Side-chain replacements in a minibinder against ribosomal protein bL12

The target is the large ribosomal subunit protein bL12 C-terminal domain-containing protein from Corynebacterium.

Target sequence: MFGKNDAEIQSLKLRISALEETAARQQQLIDQLLQATELQPSIPRSLMPRTSALHPEVLALLNDGKEIAAIKRHREITGAGLKEAKDAIDREKSQRGR

Starting binder sequence: SKYLYMLQFLQQLKQFIKQNEQQLLQQAVQEMKQAESEYEQKMVVISLLIKVMEKHPQLEQQIDEVATENFDDVIEEMKEWIKQQQ

Modelled complex:
Amino acid sequence: MFGKNDAEIQSLKLRISALEETAARQQQLIDQLLQATELQPSIPRSLMPRTSALHPEVLALLNDGKEIAAIKRHREITGAGLKEAKDAIDREKSQRGR
Amino acid sequence: SKYLYMLQFLQQLKQFIKQNEQQLLQQAVQEMKQAESEYEQKMVVISLLIKVMEKHPQLEQQIDEVATENFDDVIEEMKEWIKQQQ
């Protein structure tokens, strides 16, 4: 028969396991962020490498000056949020220097 | 229909902006007055939505969902609404 302390120990084990998974995920995200930060701060914006290319259809729309359509198409292809899609389009425009 | 869902959500979003983000709304109104093309008007709408999403992350998923399903209609509805606030 499990006593009161056994139930508390089991609950703590589950909470510790969940915290360990969270900490590992956080550490992985921190490592990824530090790698991105070290690349970005040491490289001028005009010289930063492109980490992901926009789909050719999105690039074609952007090349035609159809930015809203490019944002829409990018979201359709990638499932990106509106903010993420606009940021991706803005990054591509910034890399072009105008 | 998905169109009716869009209208219902946008009605709620419009009221939320009026009640909680009057400064963002007035900025969008001023930008809409200065917009000289339909493209610039649409960008005012997109900018407002992004600013709302930035300040209210809990709304981001619904805004993205509605705008994905009905992008052109969302832009037109919000554009006309901002013009009415002048």

All structures and effects on binding reported here come from computation, not experiment.

Step 1. Under E54->P and F71->N, in binder helices 3 and 5, predicted affinity goes down. Neither this variant nor the starting design can be placed reliably on the target, so contacts cannot explain the loss.

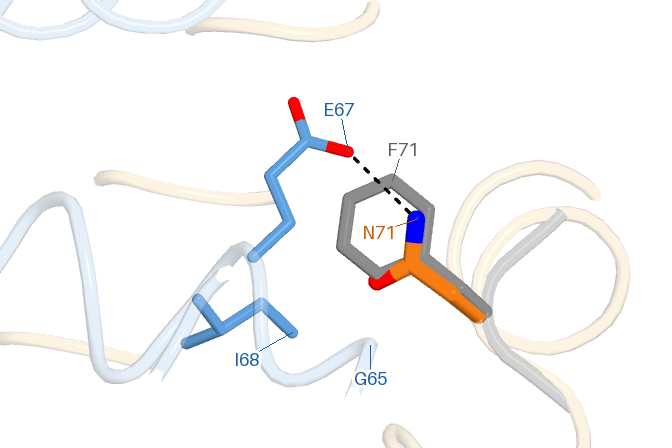
F71->N near target G65, E67 and I68, with the old side chain gray, the new one orange and target residues blue. Throughout, dashed lines are the polar contacts of just the one model drawn; the discussion ignores those that don't recur across predictions.

Step 2. For the E54->D variant, we would expect binding on par with the starting design's. The acidic side chain becomes shorter, the binding mode remains uncertain, and the starting design is kept.

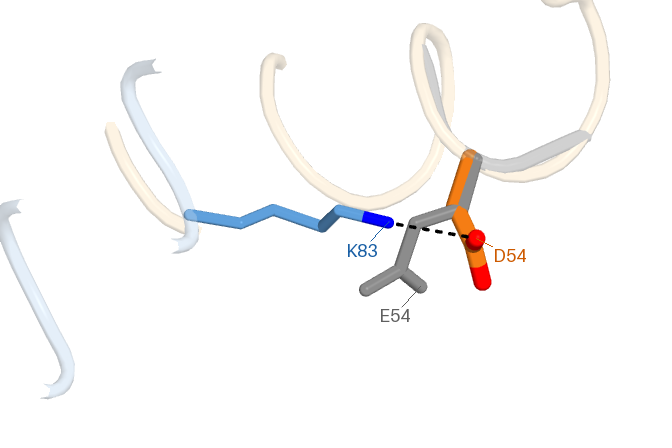
E54->D near target K83.

Step 3. The prediction for Y39->E, in helix 3, is improved binding. A defined complex now emerges, in which binder E39 rests against target I68 and hydrogen-bonds to the backbone of target E67 and I68. These residues begin a helix, where exposed amide groups plausibly welcome a carboxylate. This becomes the best design so far.

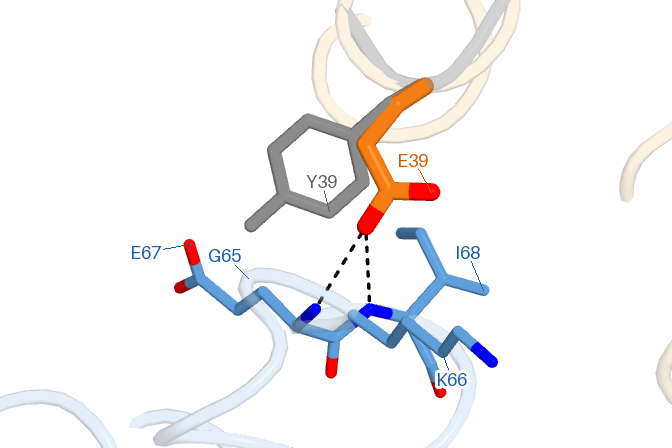
Y39->E beside target G65, K66, E67 and I68.

Step 4. Against the best design so far, Y5->K likely ties on binding. The binder shifts on the target, but neither side chain at this helix 1 position makes a lasting contact. Y5 stays.

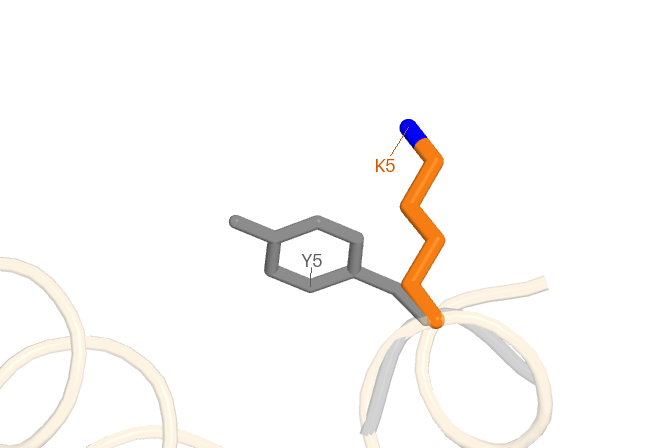
Y5->K, with no target residue close enough to be drawn.

Step 5. Under I50->D and D64->W, computed affinity falls sharply, and the binder has no dependable placement. In helix 3, I50 had lain against target L82, K83 and K86. In helix 4, D64 had touched target G81, formed a salt bridge and a main-chain hydrogen bond with R75, and hydrogen-bonded to the L82 backbone. Either a charge in the nonpolar contact or a bulky ring in the polar one could be responsible. Both are discarded.

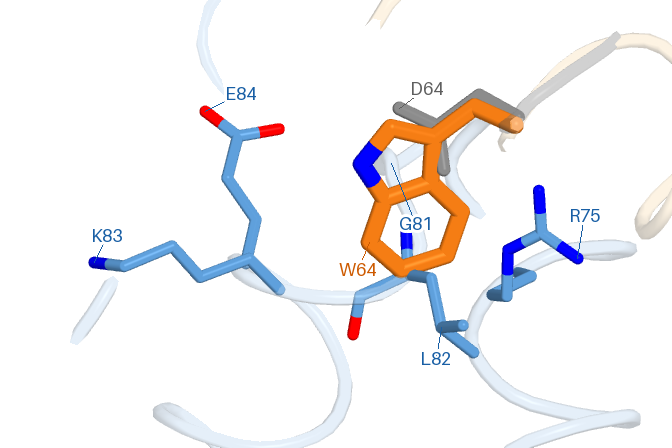
D64->W among target R75, G81, L82, K83 and E84.

Step 6. For the variant with E39->P and D72->E, we would expect weaker binding than from the best design so far. Its position on the target is unresolved. Proline cannot reproduce the hydrogen bonds of binder E39, and lengthening binder D72 may disturb its salt bridge with target K72. Neither is retained.

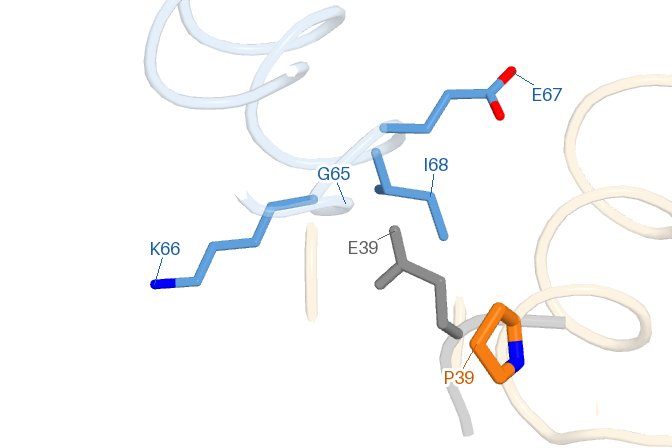
E39->P beside target G65, K66, E67 and I68.

Step 7. The forecast for E39->Q with M43->D is poorer binding. Again no reliable complex is found. Glutamine removes the charge at binder position 39, while aspartate puts an acid where M43, in helix 3, had met target E67, I68, I71 and K86. Repulsion from target E67 is possible, but the two effects cannot be separated. The pair is dropped.

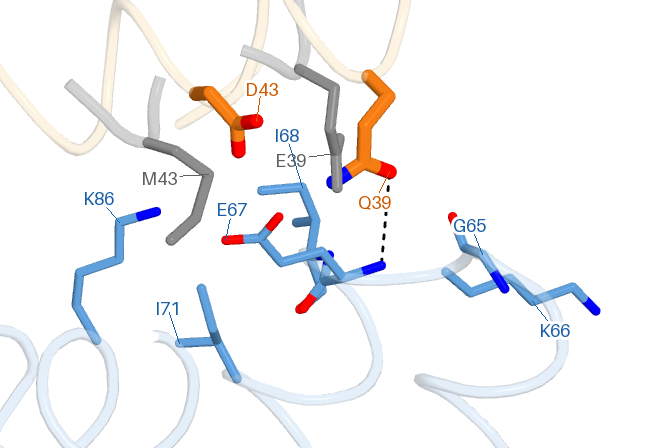
E39->Q and M43->D near target G65, K66, E67, I68, I71 and K86.

Step 8. Against the best design so far, M43->K with F71->R likely loses by a wide margin. The contacts of M43 and those of binder F71 with target I68 and K72 give way to an uncertain arrangement. Exchanging both nonpolar side chains for cations may be too much for a surface already rich in lysine. Both are rejected.

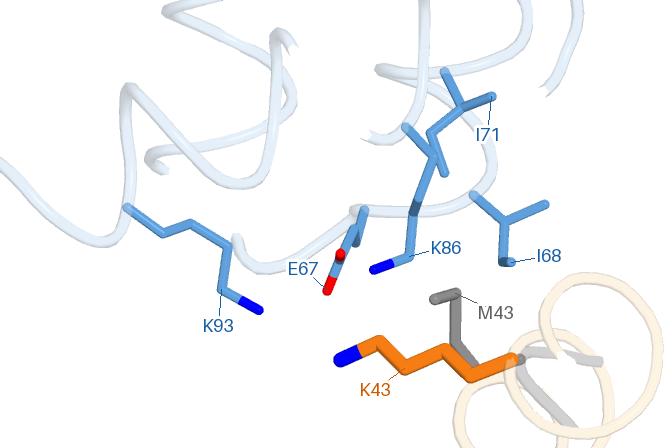
M43->K near target E67, I68, I71, K86 and K93.

Step 9. Under Q61->L and A67->R, both in helix 4, modelled affinity goes down, and the docking becomes unreliable. Q61 had no persistent contact, whereas binder A67 hydrogen-bonded through its backbone to target R75. A long cation next to that arginine is the more obvious suspect, though it is not tested alone. Neither is kept.

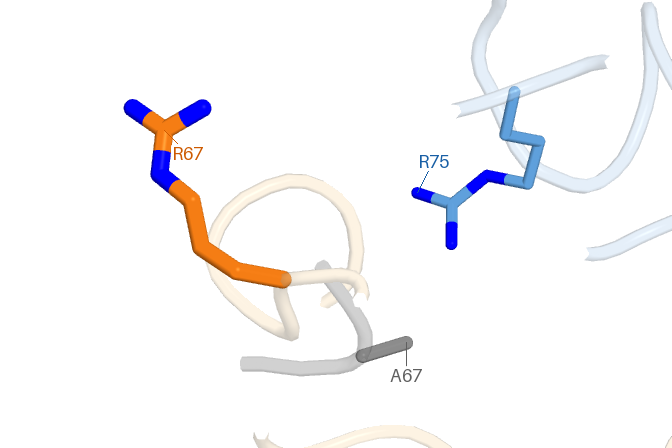
A67->R beside target R75.

Step 10. For the L4->T variant, expected binding matches that of the best design so far. As in step 4, the binder moves, but this helix 1 position holds no stable contact before or after. L4 stays.

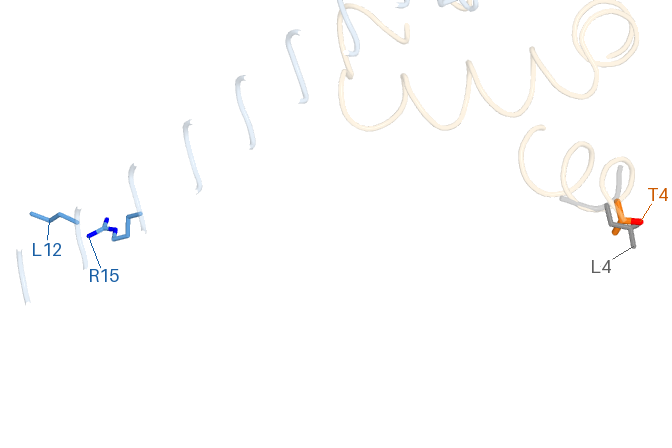
L4->T near target L12 and R15.

Step 11. The prediction for I46->V with D64->N is greatly improved binding. In helix 3, the smaller V46 keeps contact with target L82 but leaves K86. N64 gives up the salt bridge with target R75, yet preserves the main-chain bond to it, the contact with G81 and the hydrogen bond to the L82 backbone. Binder F71 now reaches target I71, although binder E60 comes near the similarly charged target E84. Closer nonpolar seating may explain the gain, which belongs to the pair. Both are carried forward.

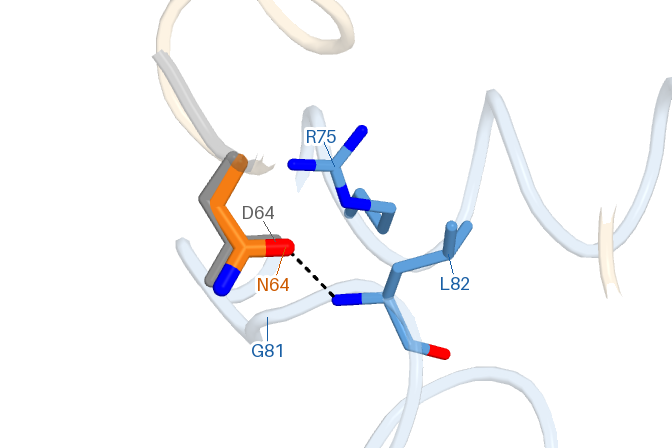
D64->N among target R75, G81 and L82.

Step 12. Against the best design so far, K42->G with M43->K likely wins on binding. Binder K42 had leaned on target I68, which glycine only grazes. K43 trades methionine's contacts with target I68, I71 and K86 for a salt bridge to target E67, despite approaching the positive K93, and the binder repositions. Lysine at 43 is thus acceptable here, so the loss in step 8 may reflect F71->R or the earlier background. Both replacements are adopted.

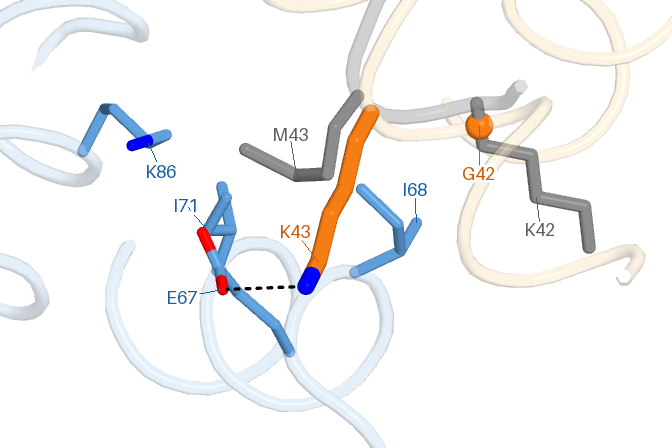
M43->K and K42->G near target E67, I68, I71 and K86.

Step 13. Under G42->D and F71->Y, predicted affinity drops steeply. Binder D42 presses against target I68, while Y71 keeps target I68 and K72 but loses I71. Binder A67 also loses its hydrogen bond to target R75, and binder D72 its close packing with target K72. Added bulk and polarity around the target's isoleucines may unseat the binder. The pair is set aside.

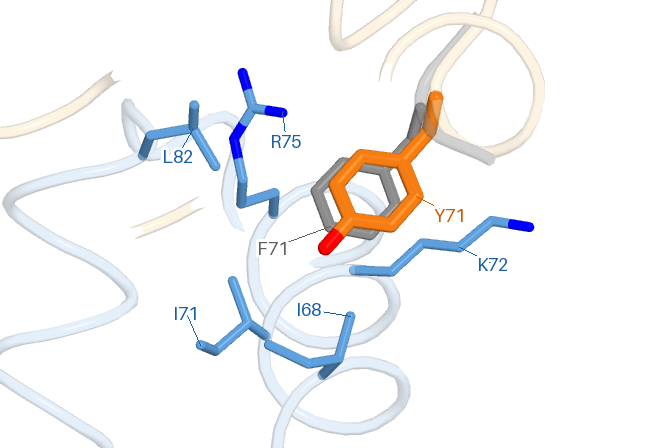
F71->Y among target I68, I71, K72, R75 and L82.

Step 14. For the E39->K variant, we would expect much weaker binding than from the best design so far. Binder E39 had nestled against target K66, E67 and I68 and bonded to the backbone of the latter two. Lysine offers only a hydrogen bond to the target G65 backbone. This isolated reversal supports the inference that the start of the target helix needs a negatively charged acceptor. E39 stays.

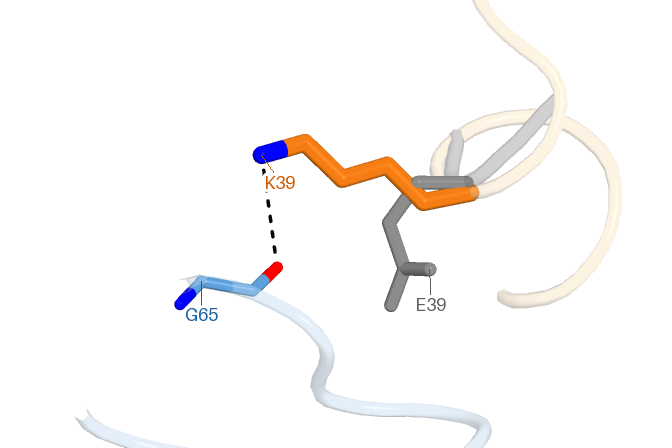
E39->K beside target G65.

Step 15. The forecast for E39->I with T68->L is far poorer binding. Isoleucine merely brushes target G65 through I68, without glutamate's hydrogen bonds. In helix 4, binder L68 still touches target R75 but lacks threonine's hydrogen bond to it. Nonpolar contact appears an inadequate substitute, though the share of each site is unknown. Both are discarded.

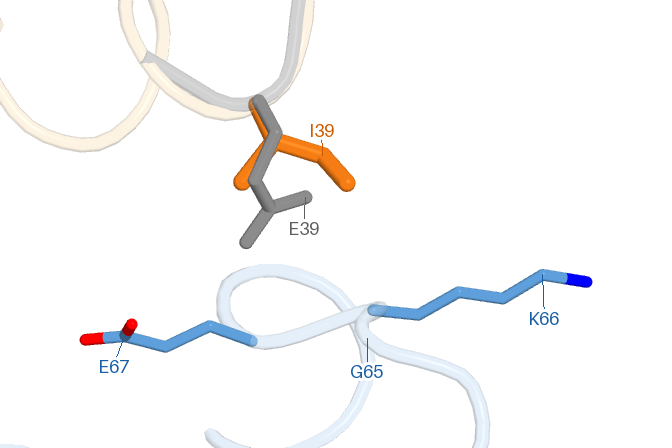
E39->I beside target G65, K66 and E67.

Step 16. Against the best design so far, A67->E likely loses on binding. The new binder glutamate forms a salt bridge with target R75 and touches L82, but alanine's backbone hydrogen bond to R75 disappears. Since arginine also features in a losing variant, in step 9, the position may favor a small residue that lets the main chain approach. A67 stays.

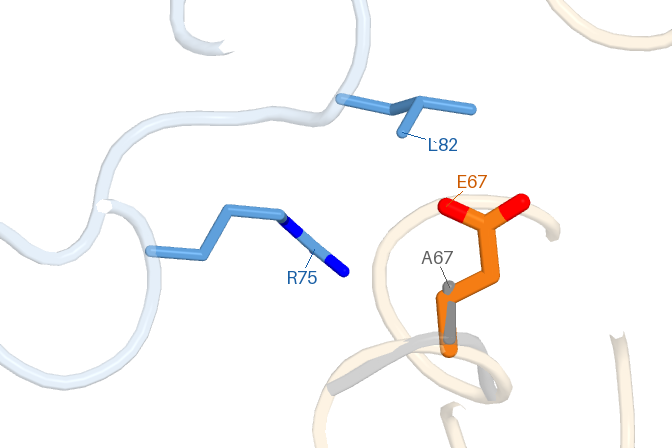
A67->E beside target R75 and L82.

Step 17. Under G42->K and N64->D, which both restore starting residues, computed affinity goes down. K42 regains its contact with target I68, and D64 recovers the salt bridge with target R75 while keeping asparagine's other interactions. These added contacts do not account for the decline. G42 and N64 remain.

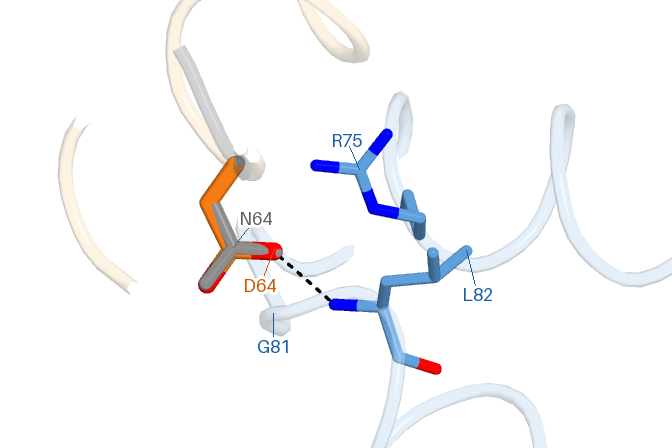
N64->D among target R75, G81 and L82.

Step 18. For the variant with M53->V and F71->M, we would expect weaker binding than from the best design so far. In helix 3, M53 had reached target L82, and valine does not. Binder M71 keeps target I71 and K72 but releases I68, and binder D72 no longer lies snugly against target K72. Reduced coverage of the nonpolar surface is a reasonable explanation. Neither is kept.

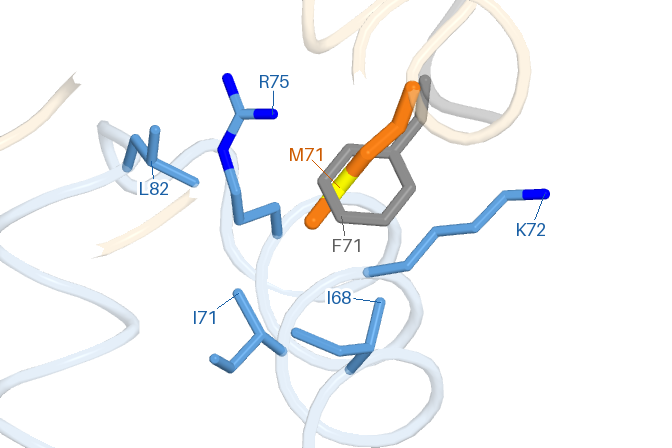
F71->M among target I68, I71, K72, R75 and L82.

The best design overall comes from step 12 and carries Y39->E, K42->G, M43->K, I46->V and D64->N. Its modelled interface is well defined, and it is predicted to bind far better than the starting design.

Final binder sequence: SKYLYMLQFLQQLKQFIKQNEQQLLQQAVQEMKQAESEEEQGKVVVSLLIKVMEKHPQLEQQINEVATENFDDVIEEMKEWIKQQQ

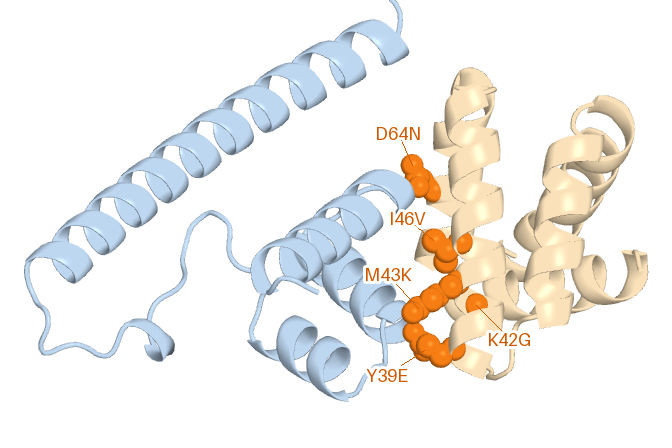
The final complex, with the target pale blue, the binder pale orange and side chains that differ from the start as orange spheres.

The predictions favor, most clearly, glutamate at binder position 39, facing the backbone of target E67 and I68. They also favor nonpolar cover for target I68, I71 and L82, supplied by binder V46, L49, I50, M53 and F71. Target R75 is best met by hydrogen bonds from binder T68 and the main chain of N64 and a small A67, with N64 also bonding to the target L82 backbone. Salt bridges join binder K43, E54 and D72 to target E67, K83 and K72, respectively. The preferences for G42, K43, V46 and N64 rest on paired replacements.

The predictions disfavor lysine at binder position 39 and glutamate at 67, each tested alone, and an extra salt bridge to target R75 is no guarantee of improvement. Paired replacements also caution against other substitutes for E39, exchanging F71, restoring a side chain at 42, placing an acid at 43 or 50, and adding bulk at 64. The replacements tried at binder positions 4 and 5 make little difference to predicted binding.